# Antibody variants against a polymerase nucleotidyl transferase domain-containing protein

Our target sequence: MERIAYFKSPERFVREMKEHIYKVVKEFEIYIFGSAVRGDYSPGLSDIDVAIVSDEFKDRDKKLQVYDLLFEKYFHTPFEFHILTKRQWEFYRRFIGDDLVKV

Our starting antibody Fv: VH: QVQLVQSGAEVKKPGSSVKVSCKASGGNFLLAYHHWVRQAPGQGLEWIGRIIVNEDDINYNQKFKGRATITADKSTSTAYMELSSLRSEDTAVYYCARRSVLDREKELYWGQGTLVTVSS VL: QIQLTQSPSSLSASVGDRVTITCSASSSVSSVYWYQQKPGKAPKAWIYYASKLASGVPSRFSGSGSGTDYTLTISSLQPEDFATYYCQQKHFRPLTFGGGTKVEIK

The two are predicted to dock like this:
Amino acid sequence: MERIAYFKSPERFVREMKEHIYKVVKEFEIYIFGSAVRGDYSPGLSDIDVAIVSDEFKDRDKKLQVYDLLFEKYFHTPFEFHILTKRQWEFYRRFIGDDLVKV
Amino acid sequence: QVQLVQSGAEVKKPGSSVKVSCKASGGNFLLAYHHWVRQAPGQGLEWIGRIIVNEDDINYNQKFKGRATITADKSTSTAYMELSSLRSEDTAVYYCARRSVLDREKELYWGQGTLVTVSS
Amino acid sequence: QIQLTQSPSSLSASVGDRVTITCSASSSVSSVYWYQQKPGKAPKAWIYYASKLASGVPSRFSGSGSGTDYTLTISSLQPEDFATYYCQQKHFRPLTFGGGTKVEIK
């Protein structure tokens, strides 16, 4: 039951993540992508891929700080975090296409 | 089809370091998890850490943090794992393993392994 | 960290036998993955998402389970199935493997 709740309404949890991330990062975008968006996931088997995008992540200390913050709260969840600059996200976008949702 | 080719076997003395390479072909080197796993003789598999090259994101098993260094060279599509301050219990076959960020099935593909022997 | 306990640690069976291997997690995990490893070779992905066979895996293999308890079953053991089978969880860090189950053909 707990695990399937993440897949049924992942955006709810991602909005909670935004509140934590704002404590460290002034401006960012956050996206869900992959099988969670396509709908071809298995709740017991799949990950929910989340991209956190900001050029503030050119600062490696800030990147690690956000990673640690998210890991501390969400490590028991199916979420998988990708902490990216805009350039790194642009590269992902070329392969993800429309299989994403901005939150 | 993804293929991973690792560097050859090495014999090292205690206190030294070893750097194992893993050259990837096929797939997208930048959008993949490159894992390192070892297997001591007669024992099971132990995860060392991984890198996601496009993200410059490196994660270590805490047991190896401080001794293991994982890097990648995108120009040669080669991942590296360096283990320092070697001891006899570090004798193992070291594997690289890879999965795509984008693939639905998230399968690991393994290199052939590199035997590292630590002896005086 | 999550401990995965495989049972049995080894077994010996005849061609044609049904073989069942178990993998028990110390707490609930999102899924397990199974690998086949033959002597002197790297592990191969065998079953992912607990139940989906990797490409090229014979249909005599199956996987099932959820939460803490997972199984790999070979419905009719063949000589080429001699190997050690490992389960893995990858949701909690560090990633962990079961201790392995060695399958020997009589």

The site had two characters. VH Leu30, Leu31 and Leu102 lay against an aromatic helix bearing target Phe91, Tyr92 and Phe95, while VH Arg99 and Lys106 paired with the acidic target residues Glu80 and Asp49.

All structures here were predicted, and all binding changes were computed from them rather than measured. Antibody residues are marked VH or VL, and numbering runs sequentially along each chain.

## VH Asp56Tyr

We begin in CDR-H2, where VH Asp56Tyr left predicted binding about the same. The aspartate's backbone had hydrogen-bonded to target Arg60, whereas the tyrosine only grazed target Gln88. The ring apparently found little to rest on, and the starting design stayed.

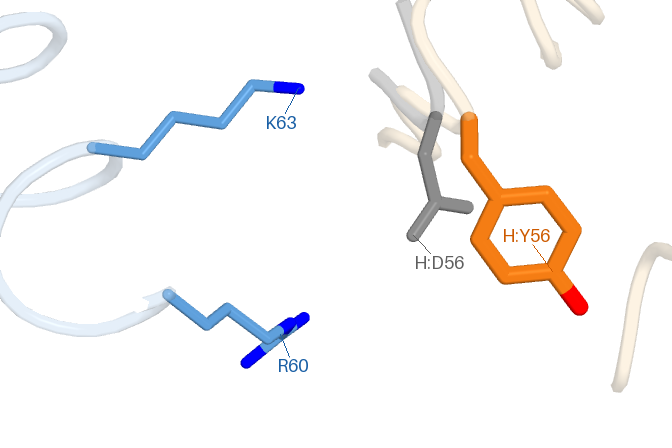
VH Asp56Tyr, with the old side chain gray, the new one orange, and target Arg60 and Lys63 blue. Only one of the repeated predictions is pictured each time, with dashes for its possible hydrogen bonds; the text goes by what most predictions agree on, which may be fewer bonds.

## VH Val101Ile + VL His91Asn

The variant with VH Val101Ile + VL His91Asn was predicted to bind more tightly. In CDR-H3, isoleucine kept valine's packing against target His82 and Tyr92, though not Phe33. In CDR-L3, histidine had merely brushed target Phe75, while asparagine packed against it and hydrogen-bonded to its backbone. Either mutation could have helped, and both were carried forward.

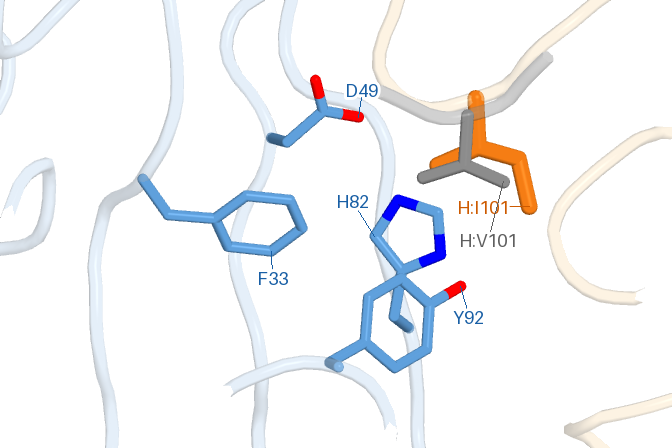
VH Val101Ile among target Phe33, Asp49, His82 and Tyr92.

## VL Lys90Arg

VL Lys90Arg, in CDR-L3, made no real difference to predicted binding and was dropped. The charge was conserved, and neither residue held a steady contact with the target.

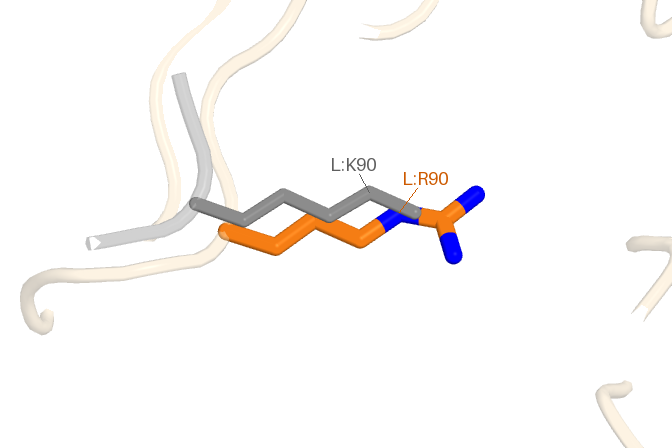
VL Lys90Arg, with no target residue near enough to draw.

## VH Leu31Pro

With VH Leu31Pro in CDR-H1, the antibody was predicted to bind more weakly. Proline touched the same target rings, Phe91, Tyr92 and Phe95, but VH Asn54 and Asp56 each lost a hydrogen bond to target Gln88. Its constrained backbone may have disturbed the neighbouring loop.

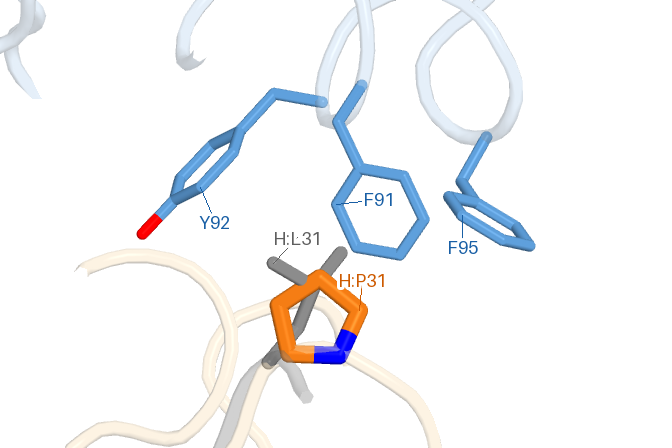
VH Leu31Pro beside target Phe91, Tyr92 and Phe95.

## VH Lys106Arg

Predicted binding held level with VH Lys106Arg in CDR-H3, so lysine stayed. Arginine kept the salt bridges to target Asp47 and Asp49 and added Glu80, but lost a backbone hydrogen bond to target Leu45. Either positive side chain seemed to suit this acidic patch.

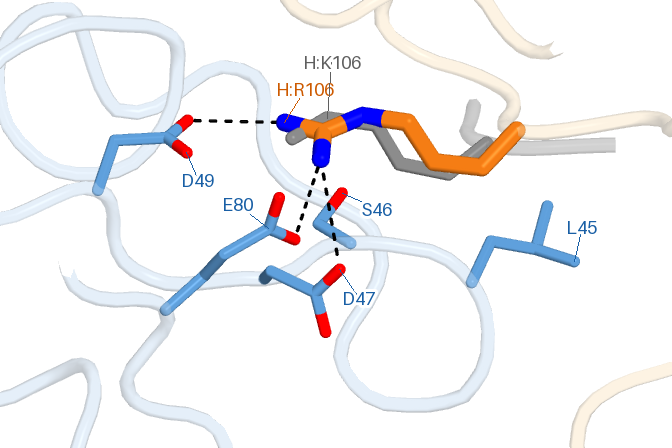
VH Lys106Arg with target Leu45, Asp47, Asp49 and Glu80.

## VH Glu105Pro + VL Phe92Trp

VH Glu105Pro + VL Phe92Trp was predicted to bind about as well as the best design so far, and was set aside. Proline gave up glutamate's contact with target Leu45, and tryptophan kept target Phe75 but lost Phe71. New salt bridges from VL Lys90 to target Asp47 and Glu80 may have compensated.

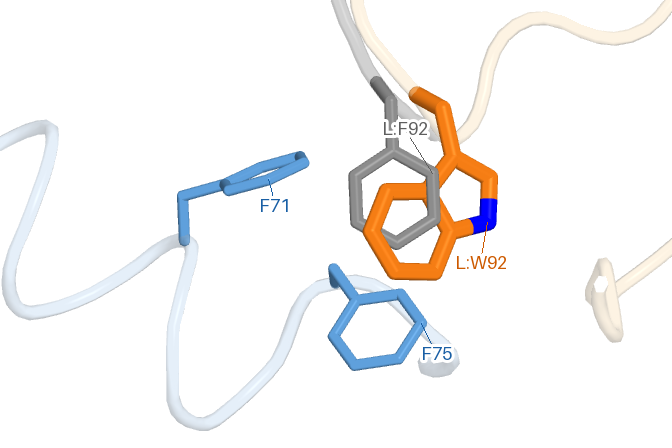
VL Phe92Trp near target Phe71 and Phe75.

## VH Leu102Trp + VL Ser30Tyr

Next came VH Leu102Trp + VL Ser30Tyr, predicted to bind far more weakly. The leucine had nestled among target Phe33, Tyr92 and Phe95, and the CDR-L1 serine against target His76. This variant could not be placed reliably, so its contacts were unknown. Crowding by either larger ring was one possibility.

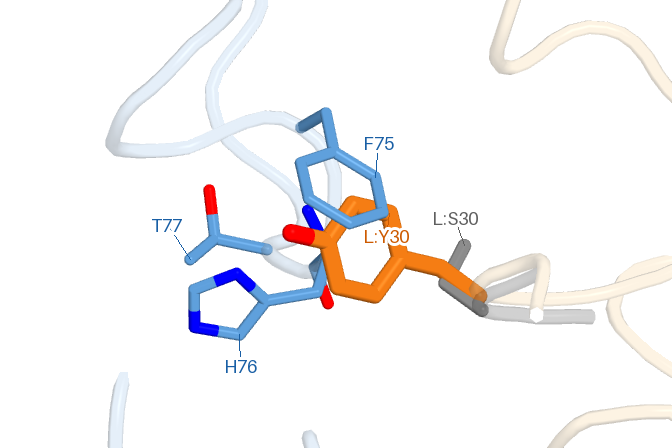
VL Ser30Tyr, laid onto the earlier design's pose, with target Phe75, His76 and Thr77.

## VH Arg104Lys + VL Tyr48Gln

Together, VH Arg104Lys + VL Tyr48Gln left modelled binding essentially unchanged, and neither was kept. Lysine still lay against target Asp40, without arginine's hydrogen bond to its backbone. The framework glutamine touched target Leu45 as tyrosine had, suggesting that this contact needed no ring.

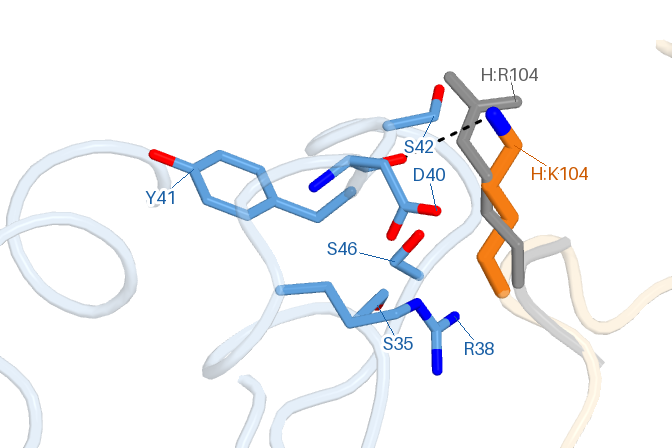
VH Arg104Lys with target Ser35, Arg38, Asp40 and Ser46.

## VH Arg99Glu + VH Glu105Val

The CDR-H3 pair VH Arg99Glu + VH Glu105Val was predicted to bind more weakly. Arginine had formed salt bridges with target Asp47 and Glu80, and its replacement found no steady partner. Valine preserved the contact with target Leu45. An acid facing acids was the likelier cause, though that mutation was never tested alone.

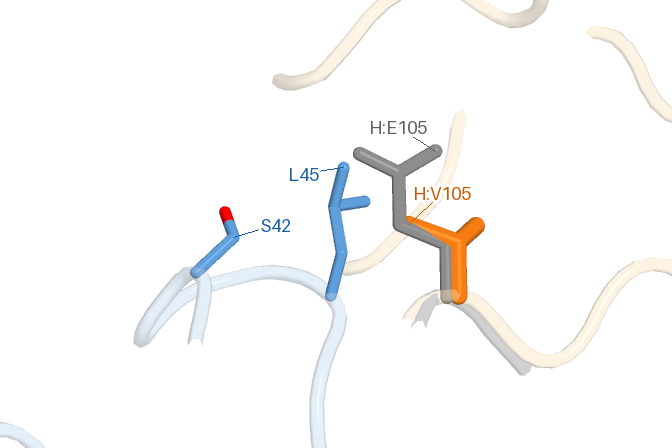
VH Glu105Val beside target Ser42 and Leu45.

## VH Glu107Ile + VH Leu108Tyr

VH Glu107Ile + VH Leu108Tyr was predicted to bind more tightly and became the best design so far. Neither CDR-H3 position touched the target steadily, before or after. Elsewhere, VH Asp57 gained a salt bridge to target Lys63, while VH Asn54 lost its hydrogen bonds to target Gln88. These mixed changes offered no clear explanation.

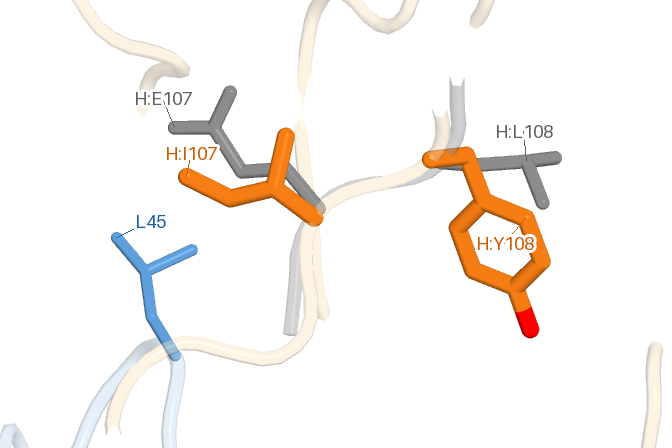
VH Glu107Ile + VH Leu108Tyr with target Leu45.

## VH Leu102Pro

Predicted binding weakened with VH Leu102Pro. Leucine had packed against target Phe33 and Phe95; proline kept Phe33 and reached Gly34 and Ile96, but left Phe95. A longer, more flexible side chain probably bridged those rings better.

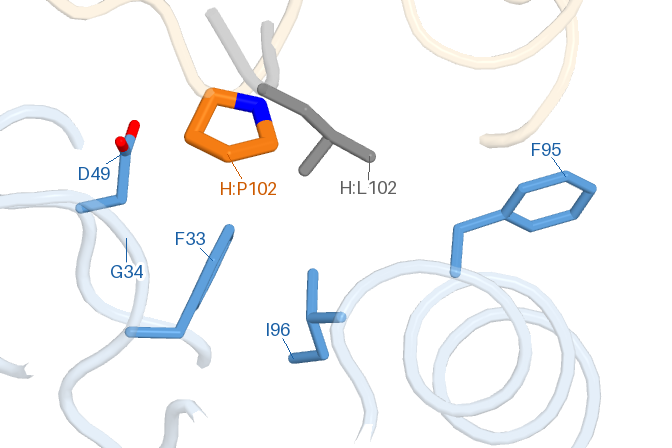
VH Leu102Pro among target Phe33, Gly34, Phe95 and Ile96.

## VH Glu55Met + VH Glu105Leu

With VH Glu55Met + VH Glu105Leu, the antibody was predicted to bind far more weakly. Methionine lay against target Gln88, Phe91 and Tyr92, but lacked glutamate's hydrogen bond to Tyr92 and its contact with Leu84. Leucine kept target Leu45 and lost Ser42. Since VH position 105 had tolerated proline in an earlier pair, suspicion fell mainly on the methionine.

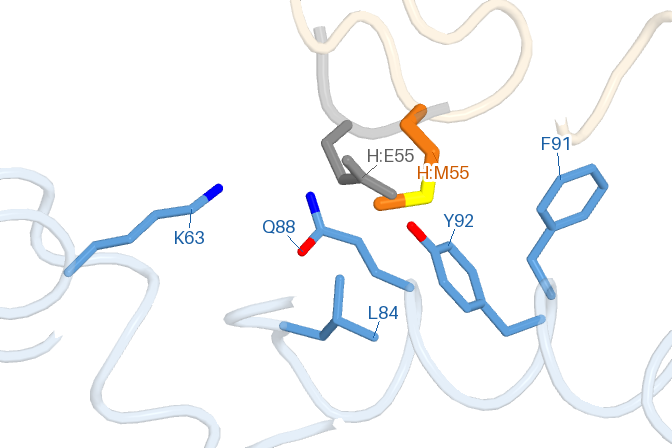
VH Glu55Met with target Lys63, Leu84, Gln88, Phe91 and Tyr92.

## VH Asn54Phe + VH Lys106Arg

VH Asn54Phe + VH Lys106Arg brought a large drop in predicted binding. Yet phenylalanine extended asparagine's packing from target Phe91 to Gln88 and Tyr92, and arginine added salt bridges to target Asp47 and Glu80. Meanwhile, VH Ile101 lost target Tyr92, and VH Asp57 lost target Lys63. Arginine alone had been neutral in an earlier design, so the bulky ring may have displaced useful contacts.

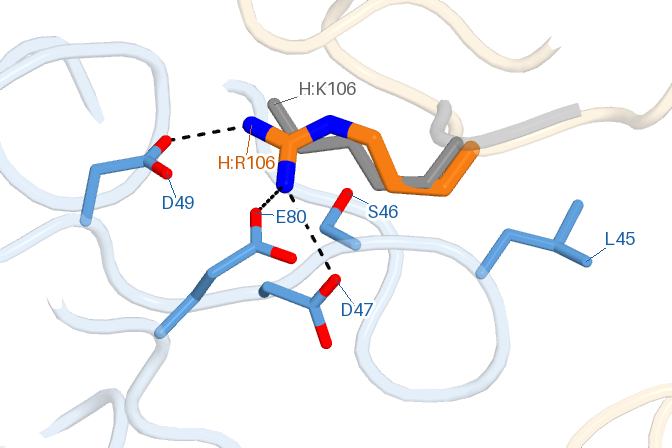
VH Lys106Arg near target Leu45, Ser46, Asp47, Asp49 and Glu80.

## VL Pro94Ser

The CDR-L3 variant VL Pro94Ser was predicted to bind far more tightly and was carried forward. Neither proline nor serine held a steady target contact. Across the interface, however, VH Asn54 regained its hydrogen bonds to target Gln88, and the VH Glu55 backbone again bonded to target Lys63. Removing proline's constraint perhaps let the antibody settle differently.

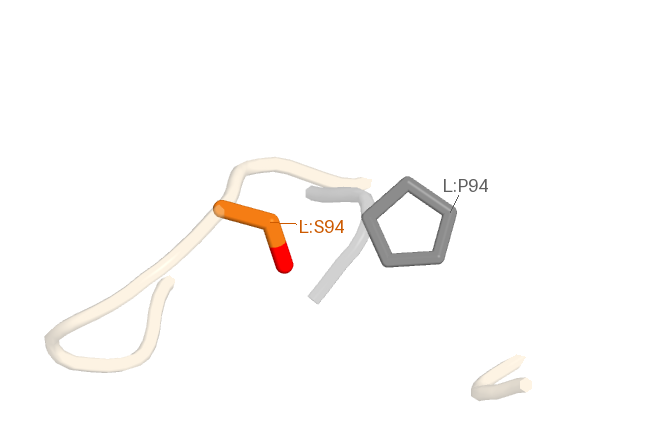
VL Pro94Ser, with the earlier binder laid onto the variant's pose and no target residue near enough to draw.

## VH Lys106Asn + VL Ser30Gly

VH Lys106Asn + VL Ser30Gly was predicted to bind more weakly. Asparagine traded the salt bridge with target Asp49 for hydrogen bonds to Leu45 and Asp47. Serine had hydrogen-bonded to target Arg3, His76 and Thr77, whereas glycine only skimmed His76. Losing either the charge or that polar network could have accounted for the result.

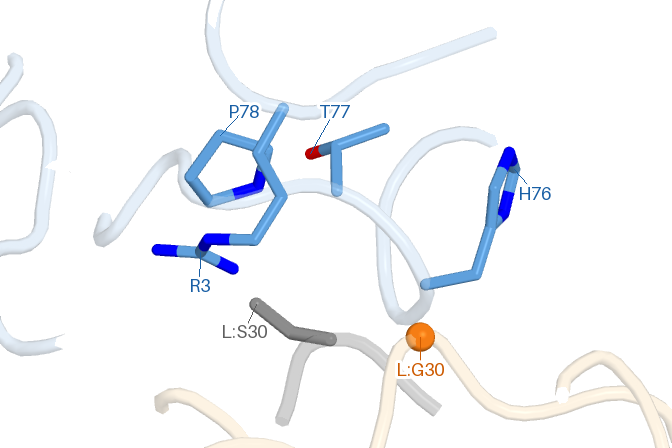
VL Ser30Gly with target Arg3, His76, Thr77 and Pro78.

## The overall best design

The best design combined VH Val101Ile + Glu107Ile + Leu108Tyr with VL His91Asn + Pro94Ser. It was predicted to bind far more tightly than the start, through a confidently modelled interface.

Its sequence: VH: QVQLVQSGAEVKKPGSSVKVSCKASGGNFLLAYHHWVRQAPGQGLEWIGRIIVNEDDINYNQKFKGRATITADKSTSTAYMELSSLRSEDTAVYYCARRSILDREKIYYWGQGTLVTVSS VL: QIQLTQSPSSLSASVGDRVTITCSASSSVSSVYWYQQKPGKAPKAWIYYASKLASGVPSRFSGSGSGTDYTLTISSLQPEDFATYYCQQKNFRSLTFGGGTKVEIK

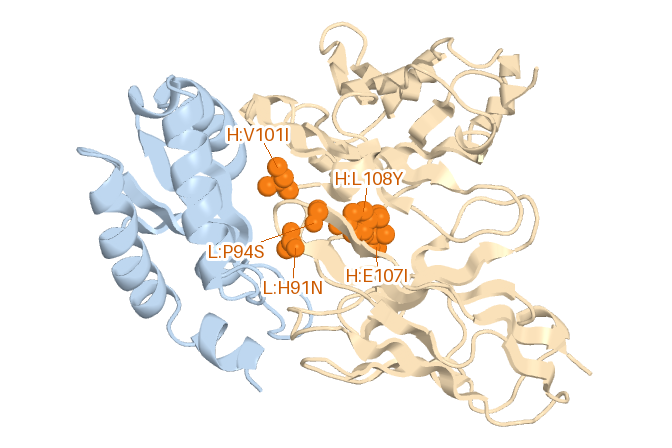
The final complex, with the target pale blue, the antibody pale orange and side chains differing from the start as orange spheres.

## What this target wanted

So what should we take away? Around the target's aromatic helix, the predictions favored aliphatic side chains: VH Leu30, Leu31, Ile101 and Leu102. Opposite target Asp47, Asp49 and Glu80, they favored positive charge, from VH Arg99, VL Lys90 and lysine or arginine at VH position 106.

They also favored keeping polar partners: VH Asn54 for target Gln88, VH Glu55 for target His82 and Tyr92, and VL Ser30 for target Arg3 and Thr77. VL Asn91, Phe92 and Arg93 covered the target helix around Phe71. Positions without direct contact mattered too, most clearly VL Ser94, along with the pair VH Ile107 and Tyr108.

The predictions disfavored proline at VH positions 31 and 102. Less certainly, because the mutations came in pairs, they argued against large rings at VH 54, VH 102 or VL 30, methionine at VH 55, and losing positive charge opposite the target's acids.